# Side-chain substitutions in a minibinder against a DUF1499 protein

The site on this target, a DUF1499 domain-containing protein from Oscillospiraceae, posed a problem of mixed chemistry. Its β-strands and adjoining loops placed aromatic and small nonpolar side chains among charged ones, so a binder had to cover greasy surface without leaving polar groups unpartnered. All structures and changes in binding described here were computed, not measured at the bench.

Target sequence: MACERQLDFYLPVPVMDVFNYVASQKEIYKMKLAAVDRANFKVFFKHRANMLTWGEHITISFYDPQDGGCRIIVESKPAMATTLIDYGKNAENCNSVRQFILSSFNQPLNGQVR

Starting minibinder, 63 residues: DDYRYFEIYDDGGEWITVFIEKDKDKNKDDDSVFVYDRDGNKLMTFAEFKKKYAEKLKGIEIV

Predicted structure:
């Protein structure tokens, strides 16, 4: 995966609360809900294709670190395997999901501490 | 353009990406709708897919 990007982050909120909240979102910014896998704690979004790109697929995976919090892995990759240049869109998608989740639970954004 | 996307855990022990083409003429025949992988390879009919992954699909809500 030449353009795939991934973010791994944590918040002190129970996994089921974060998962259920994210699974209830019709869209996050311009990424639209595509599917929810409740058995494996995954939520799938897609950023739609436009005239210049085939779009991106976003996978959000939720893990219980067994400390009362939630570990999240966000992956964004081009919808087509042949895409070699993404102009930073996959990284932007990952950061947008993290920002959405953290702010939704009143958590400080990474790098926002004074 | 308009298609359904998700990932499913295959019996071979890995996650695979699945594309399900939209029914073009409002044709409801699952034997004429196909499932593709991310490389564009035709994998099987939608009828075969639902049969093969019936148990795993119970936990998946497709939008």
């Amino acid at each position: 995966m030449a353009c795939e990007r991934q973010l791994d982050f944590y918040l002190p909120v129970p996994v089921m609360d974060v998962f259920n909240y994210v699974a209830s979102q019709k869209e996050i910014y311009k990424m639209k809900l595509a599917a929810v896998d409740r058995a494996n704690f995954k939520v799938f979004f897609k950023h739609r294709a436009n005239m210049l790109t085939w779009g991106e697929h976003i996978t959000i995976s939720f893990y219980d670190p067994q400390d009362g919090g939630c570990r999240i892995i966000v992956e964004s990759k081009p919808a087509m395997a042949t895409t070699l240049i993404d102009y930073g869109k996959n990284a932007e998608n990952c950061n947008s999901v993290r920002q959405f989740i953290l702010s939704s639970f009143n958590q400080p954004l990474n790098g926002q501490v004074r | 353009d308009d298609y359904r996307y998700f990932e499913i855990y295959d019996d071979g022990g890995e996650w695979i990406t699945v594309f399900i083409e939209k029914d073009k003429d409002k044709n409801k025949d699952d034997d004429s709708v196909f499932v593709y992988d991310r490389d564009g390879n035709k994998l099987m009919t939608f009828a075969e897919f639902k049969k093969k992954y019936a148990e795993k699909l119970k936990g998946i809500e497709i939008v």

Each mutant was made from, and compared with, the best design up to that point, called the working design.

## E7S

E7, on the binder's first strand, lay against target F44 and formed a salt bridge with target K77, while sitting near the like charge of target E75. E7S was likely a major setback for binding. The mutant could not be placed reliably on the target, so its contacts were unknown. Serine is short and neutral, and losing both the salt bridge and the cover over F44 was a plausible cause.

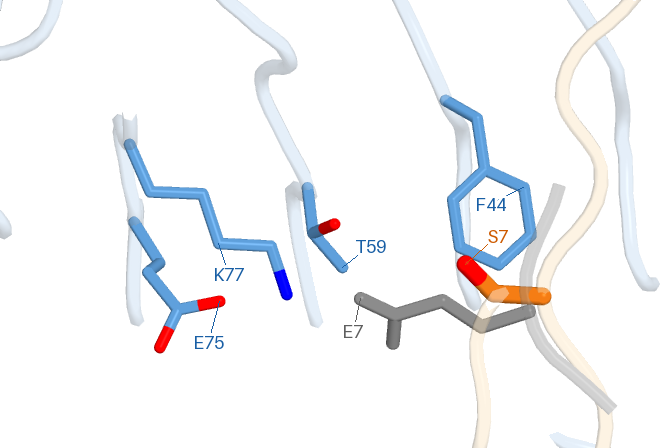
E7S overlaid on the earlier design's pose, with the old side chain in gray, the new one in orange, and target F44, T59, E75 and K77 in blue. Each close-up shows one of several predicted models, with close polar atoms joined by dashes; a bond that most other predictions lack is treated as absent in the text.

## R38L

The binder's R38, in a loop, touched target K77 and A81 and hydrogen-bonded to the backbone of target P78, although it shared a positive charge with K77. Per the model, R38L probably lowered affinity for the target. No dependable bound structure emerged. A leucine side chain cannot donate a hydrogen bond, which suggested that arginine's hold on this target loop outweighed any repulsion.

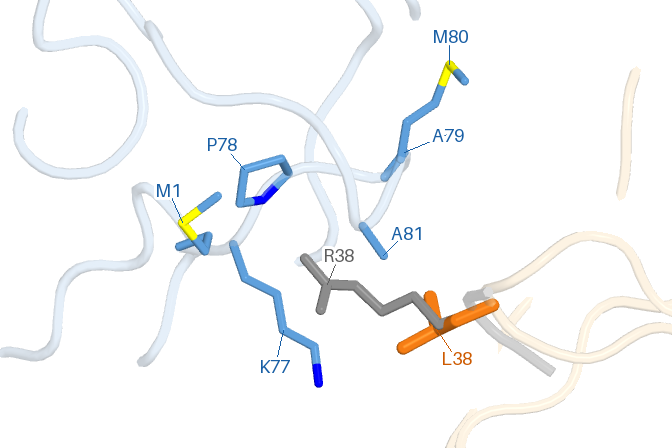
Binder substitution R38L beside target residues K77 through A81.

## E61Y

Binder E61, on the fifth strand, made a backbone-to-backbone hydrogen bond with target V36 and a salt bridge with the target's R38. E61Y likely made the design a tighter binder, and it was carried forward.

Tyrosine kept the backbone bond and gave up the salt bridge. Elsewhere, the binder's own R38 lost its contact with target K77, along with the close approach of their charges. That relief may have helped, but tyrosine gained no contact of its own that would explain the result.

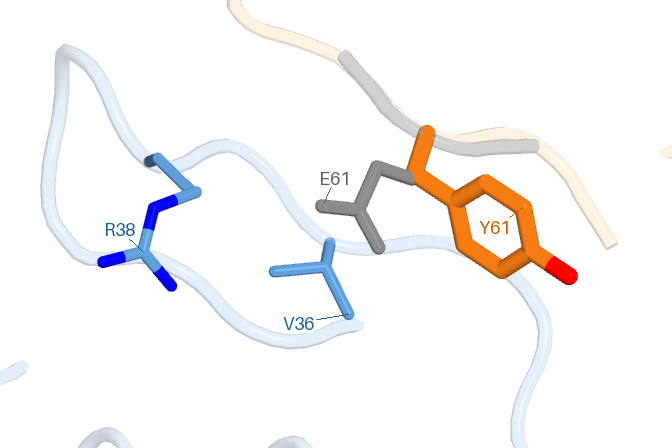
E61Y with target V36 and R38.

## F19I

F19, on the binder's second strand, rested against target H57. The F19I mutant's predicted grip on the target was tighter than before, and the working design became F19I/E61Y.

Isoleucine still touched H57, and the differences appeared around it. Binder Y5 reached target K46, binder E7 gained a hydrogen bond to target T59, and binder K22 no longer sat near the like charge of K46, although binder R38 again approached target K77. A smaller, β-branched residue suits a strand and may have let the neighboring side chains settle better against the target.

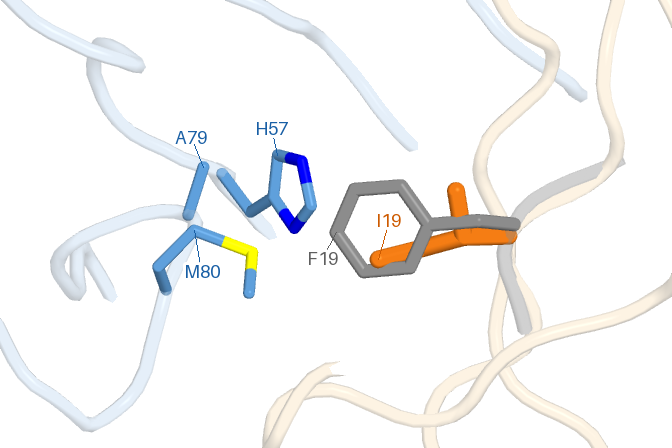
F19I with target H57, A79 and M80.

## E7G

Binder E7 now had a hydrogen bond to target T59 in addition to its contacts with target F44 and K77. Once E7G was made, the binder was expected to grip far more loosely than the working design.

Glycine only grazed F44, and the hydrogen bond and salt bridge disappeared. Binder W15 shifted from target N40 toward F44, and binder T17 hydrogen-bonded to K77, but these apparently could not stand in for glutamate. Glycine's flexibility may also have weakened the strand.

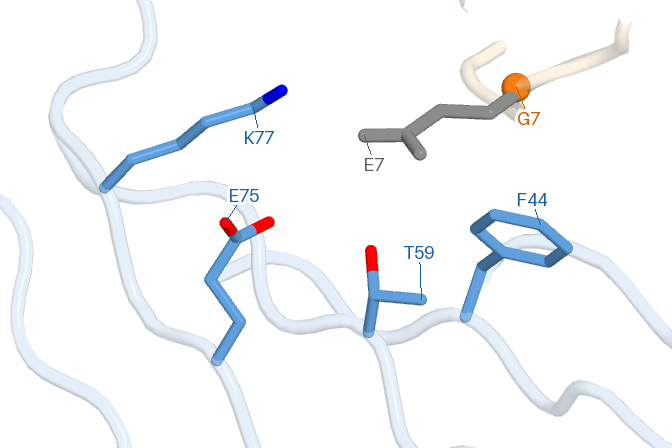
E7G with target F44, T59, E75 and K77.

## I60L

I60, on the binder's fifth strand, leaned on target D37. I60L was likely a wash, and isoleucine stayed. Leucine met the same aspartate, while binder Y61 picked up a contact with target V36. The two isomers offer similar nonpolar bulk, and the position seemed indifferent to where the side chain branched.

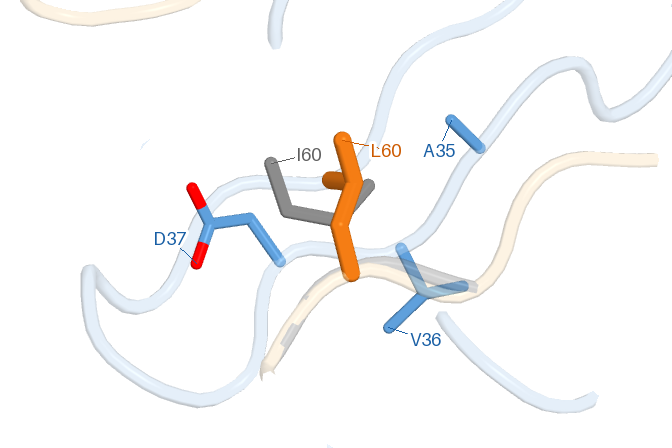
I60L with target A35, V36 and D37.

## Y3V

Y3, in a loop near the binder's N-terminus, lay against target K46 and H57. It hydrogen-bonded to H57 and, through its backbone, to K46. According to the model, Y3V probably lowered affinity sharply.

Valine retained only the backbone bond. Binder Y5 also lost K46, binder K22 came near that lysine's like charge, and binder R38 lost contacts with target M80 and A81. Valine lacks tyrosine's reach and hydroxyl, and their removal appeared to disturb the interface well beyond this position.

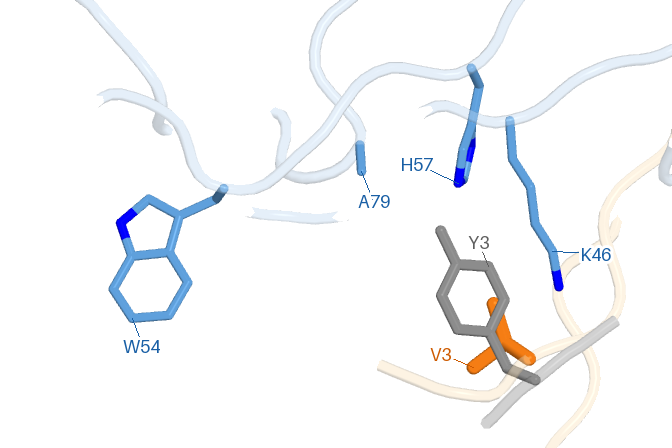
Y3V with target K46, W54, H57 and A79.

## F6R

F6, on the binder's first strand, contacted a nonpolar patch formed by target A35 and F44. F6R was predicted to make a much looser binder than the working design. The modelled complex was too uncertain to interpret. A long, charged side chain would presumably be costly to strip of water beside alanine and phenylalanine, and it might also have disturbed the binder's fold.

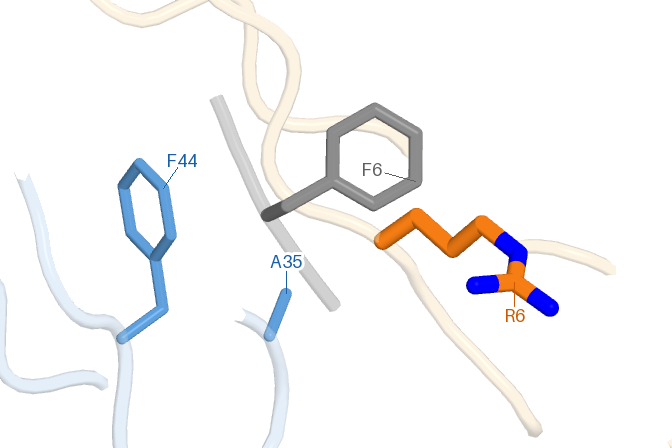
F6R overlaid on the earlier design's pose, with target A35 and F44.

## Y5F

Binder Y5, also on the first strand, sat among target A34, F44, K46 and H57 and hydrogen-bonded to target T59. The Y5F mutant's computed grip was about the same as before, and tyrosine was retained.

Phenylalanine kept F44, K46 and H57, exchanged A34 for target F45, and lost the hydrogen bond, while binder E7 settled against T59. The ring therefore seemed to do most of the work, with the hydroxyl adding little on balance.

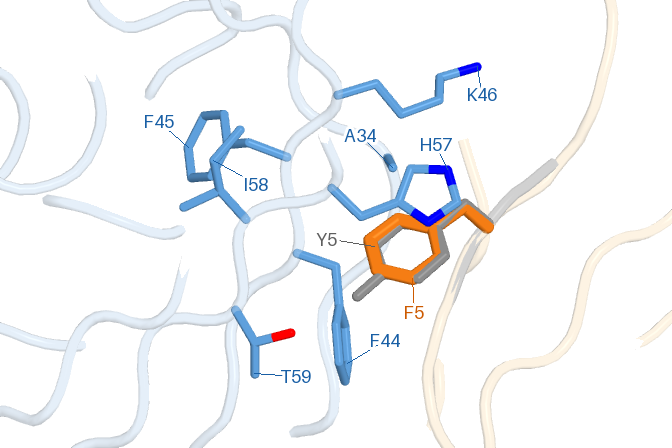
Y5F with target A34, F44, F45, K46, H57 and T59.

## E7W

Tryptophan replaced binder E7, the glutamate that touched target F44 and bonded to target T59 and K77. With E7W in place, the binder was expected to hold the target far more loosely. No trustworthy arrangement of the complex was obtained. Tryptophan offers ample surface for F44 but cannot form a salt bridge, so bulk appeared to be no replacement for charge and may have crowded the site.

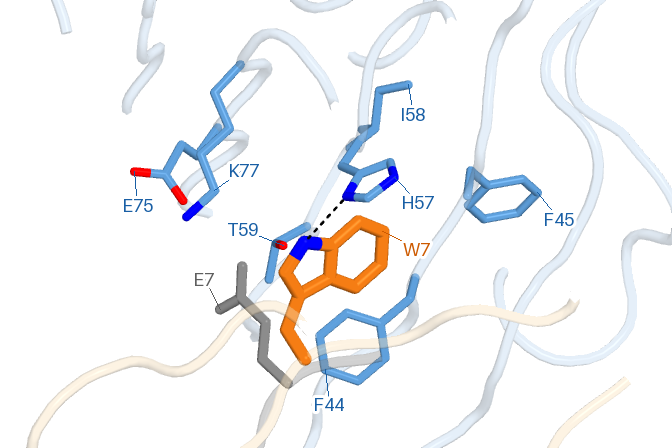
E7W with nearby target residues including F44, H57, T59, E75 and K77.

## E7T

Threonine, a small polar residue well suited to strands, took the place of binder E7 opposite target F44, T59 and K77. E7T was likely a large setback.

Threonine still touched F44 but bonded to neither T59 nor K77. Binder Y5 traded its own bond to T59 for bonds to the backbone of target F45 and I58, and binder R38 lost target M80. Keeping F44 and escaping the like charge of target E75 were evidently not enough, which pointed to the carboxylate as the feature that serine, glycine, tryptophan and threonine all failed to supply.

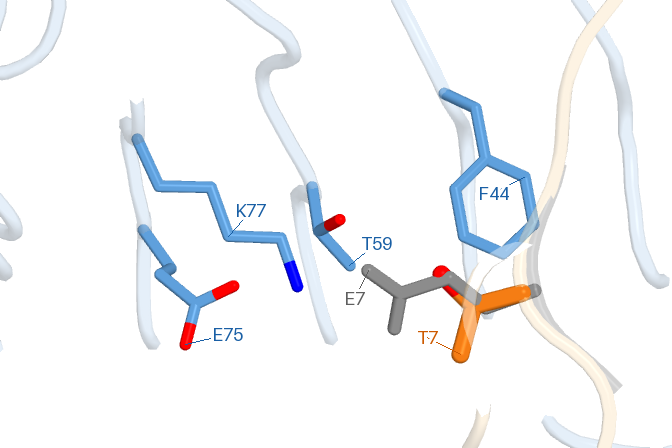
E7T with target F44, T59, E75 and K77.

## Y3A

Y3A cut the binder tyrosine that lay along target K46 and H57 down to a methyl group. Per the model, it probably reduced affinity by a wide margin.

Alanine kept the backbone bond to K46, and binder D2 added another, but the ring's contacts and the bond to H57 were gone. As with valine, binder Y5 lost K46 and binder R38 lost target M80. Backbone bonding alone seemed unable to secure this end of the binder, although neither mutant separated the value of the ring from that of the hydroxyl.

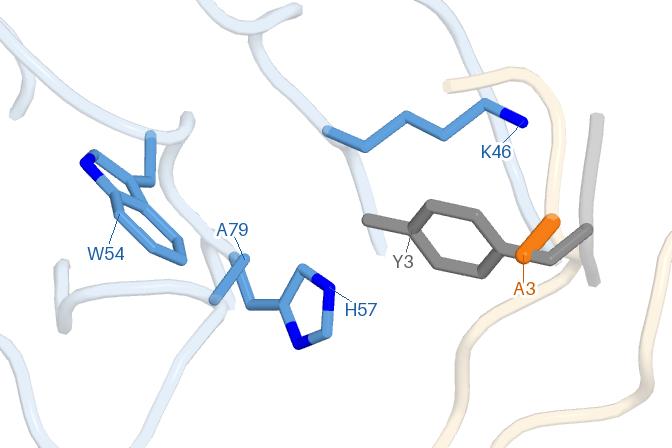
Y3A with target K46, W54, H57 and A79.

## I60N

I60N put a polar amide where the binder's isoleucine met target D37. It was predicted to make the design a far looser binder. The mutant's position on the target was too doubtful to yield contacts. Asparagine could in principle hydrogen-bond to aspartate, but the tolerance of leucine suggested that nonpolar bulk mattered more, perhaps to hold the fifth strand in place for pairing with the target's backbone.

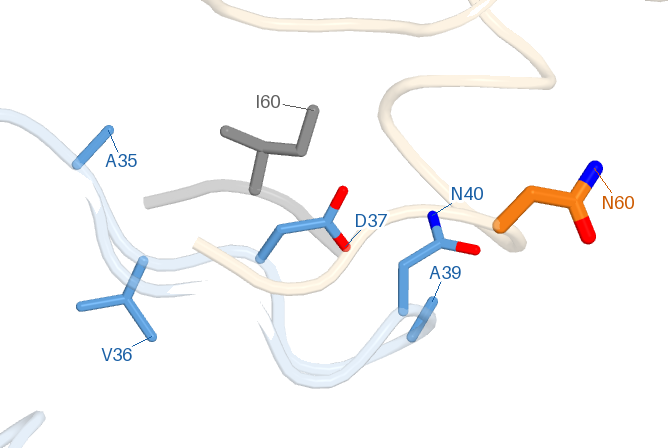
I60N overlaid on the earlier design's pose, with target A35, V36, D37, A39 and N40.

## W15E

W15, on the binder's second strand, covered target N40 and K42. The W15E mutant's modelled grip was looser than before.

Glutamate left both residues and formed a salt bridge with target K77, near the like charge of target E75. Binder Y9 took up contact with K42, but binder Y5 lost target K46 and binder E7 lost its bond to target T59. The added salt bridge apparently did not repay the loss of the broad indole surface, possibly because it brought another acid into a region that already held E7 and E75.

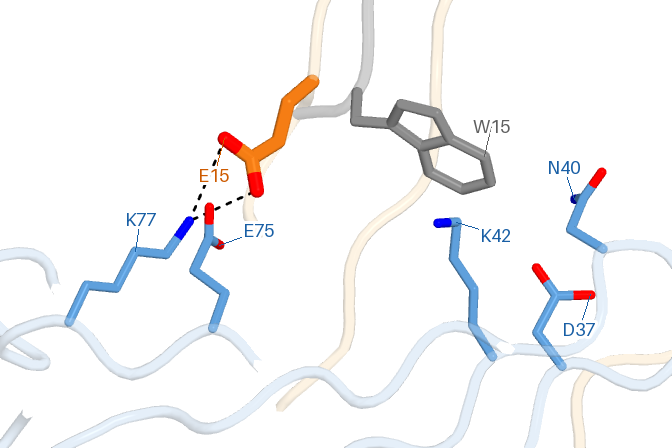
W15E with target D37, N40, K42, E75 and K77.

## F6Q

Glutamine, polar but uncharged, replaced binder F6 over target A35 and F44. Once F6Q was made, the binder was expected to grip much more loosely than the working design. The prediction gave no reliable binding geometry. Taken with F6R, this suggested that the position tolerated polar groups poorly, whether or not they carried a charge.

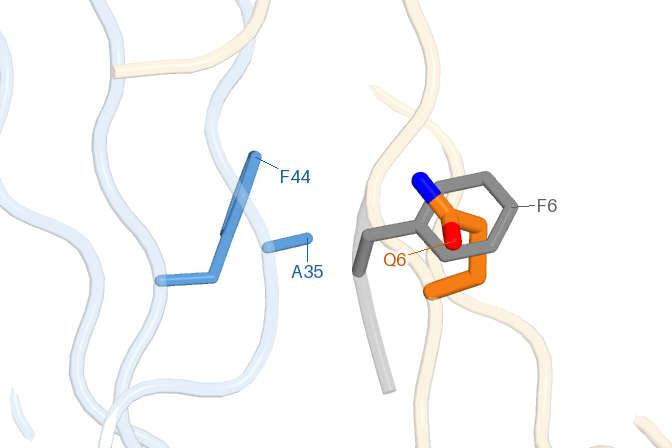
F6Q overlaid on the earlier design's pose, with target A35 and F44.

## V63Y

V63, the binder's C-terminal residue, touched target L33 and A34 and shared a backbone hydrogen bond with A34. V63Y likely made little difference, and valine was kept. Tyrosine preserved those interactions and also reached target A35. Extra surface at a chain end, where a side chain can remain mobile and exposed to water, may have been worth little.

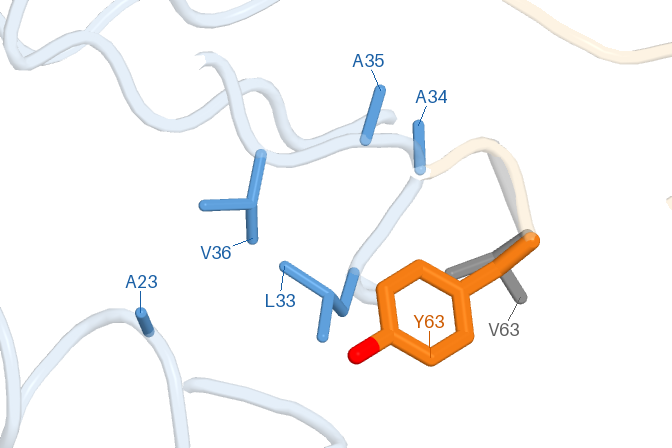
V63Y with target A23, L33, A34, A35 and V36.

## F6L

F6L exchanged the binder's aromatic ring over target A35 and F44 for a smaller aliphatic side chain. Per the model, it probably boosted affinity, and it joined the working design.

Leucine made only glancing contact with A35 and F44, while neighboring binder Y5 gained target F45 and lost target K46. The direct contacts did not explain the gain. Unlike arginine and glutamine, leucine kept the position nonpolar, and its smaller size may have let the first strand seat more comfortably.

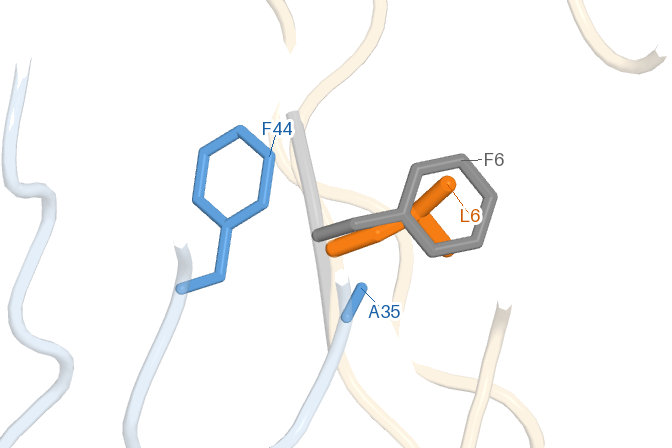
F6L with target A35 and F44.

## F6L/F19I/E61Y

The best design overall carried F6L/F19I/E61Y. It was predicted to bind far better than the starting design, and its interface was modelled with confidence.

Final sequence: DDYRYLEIYDDGGEWITVIIEKDKDKNKDDDSVFVYDRDGNKLMTFAEFKKKYAEKLKGIYIV

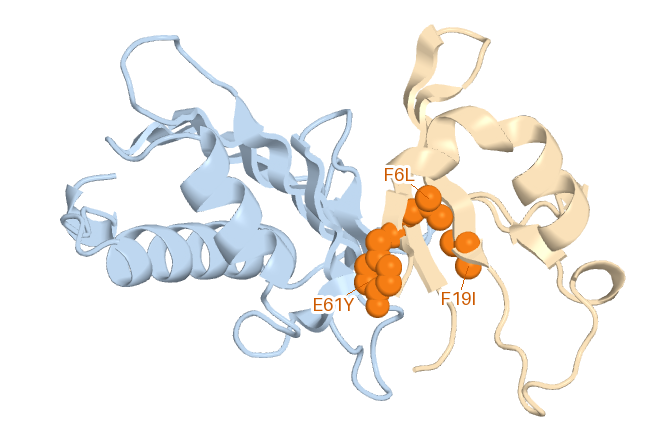
The whole final complex, with the target in pale blue, the binder in pale orange, and the side chains changed by F6L/F19I/E61Y as orange spheres.

## What this target wants from a binder

The predictions favored an interface built around the binder's first strand and the loop before it. Position 3 called for tyrosine against target K46 and H57, position 5 accepted either tyrosine or phenylalanine over target F44 and H57, and position 7 called for glutamate paired with target K77. On the flanks, they favored binder W15 over target N40 and K42, and binder R38 bonded to the target's P78–A81 stretch.

Medium-sized aliphatic residues were preferred to phenylalanine at binder positions 6 (leucine) and 19 (isoleucine), and either isomer served at 60. The binder's C-terminal segment paired through its backbone with target A34, V36 and R38. There, tyrosine was favored over glutamate at 61, and valine and tyrosine did about equally well at 63.

The predictions argued against polar residues at binder positions 6 and 60, small residues at 3, loss of the carboxylate at 7, and an acid in place of W15. A nearby like charge was a poor reason to replace a residue: binder E7 and R38 each sat beside one, yet every substitution tried at either position was predicted to weaken binding.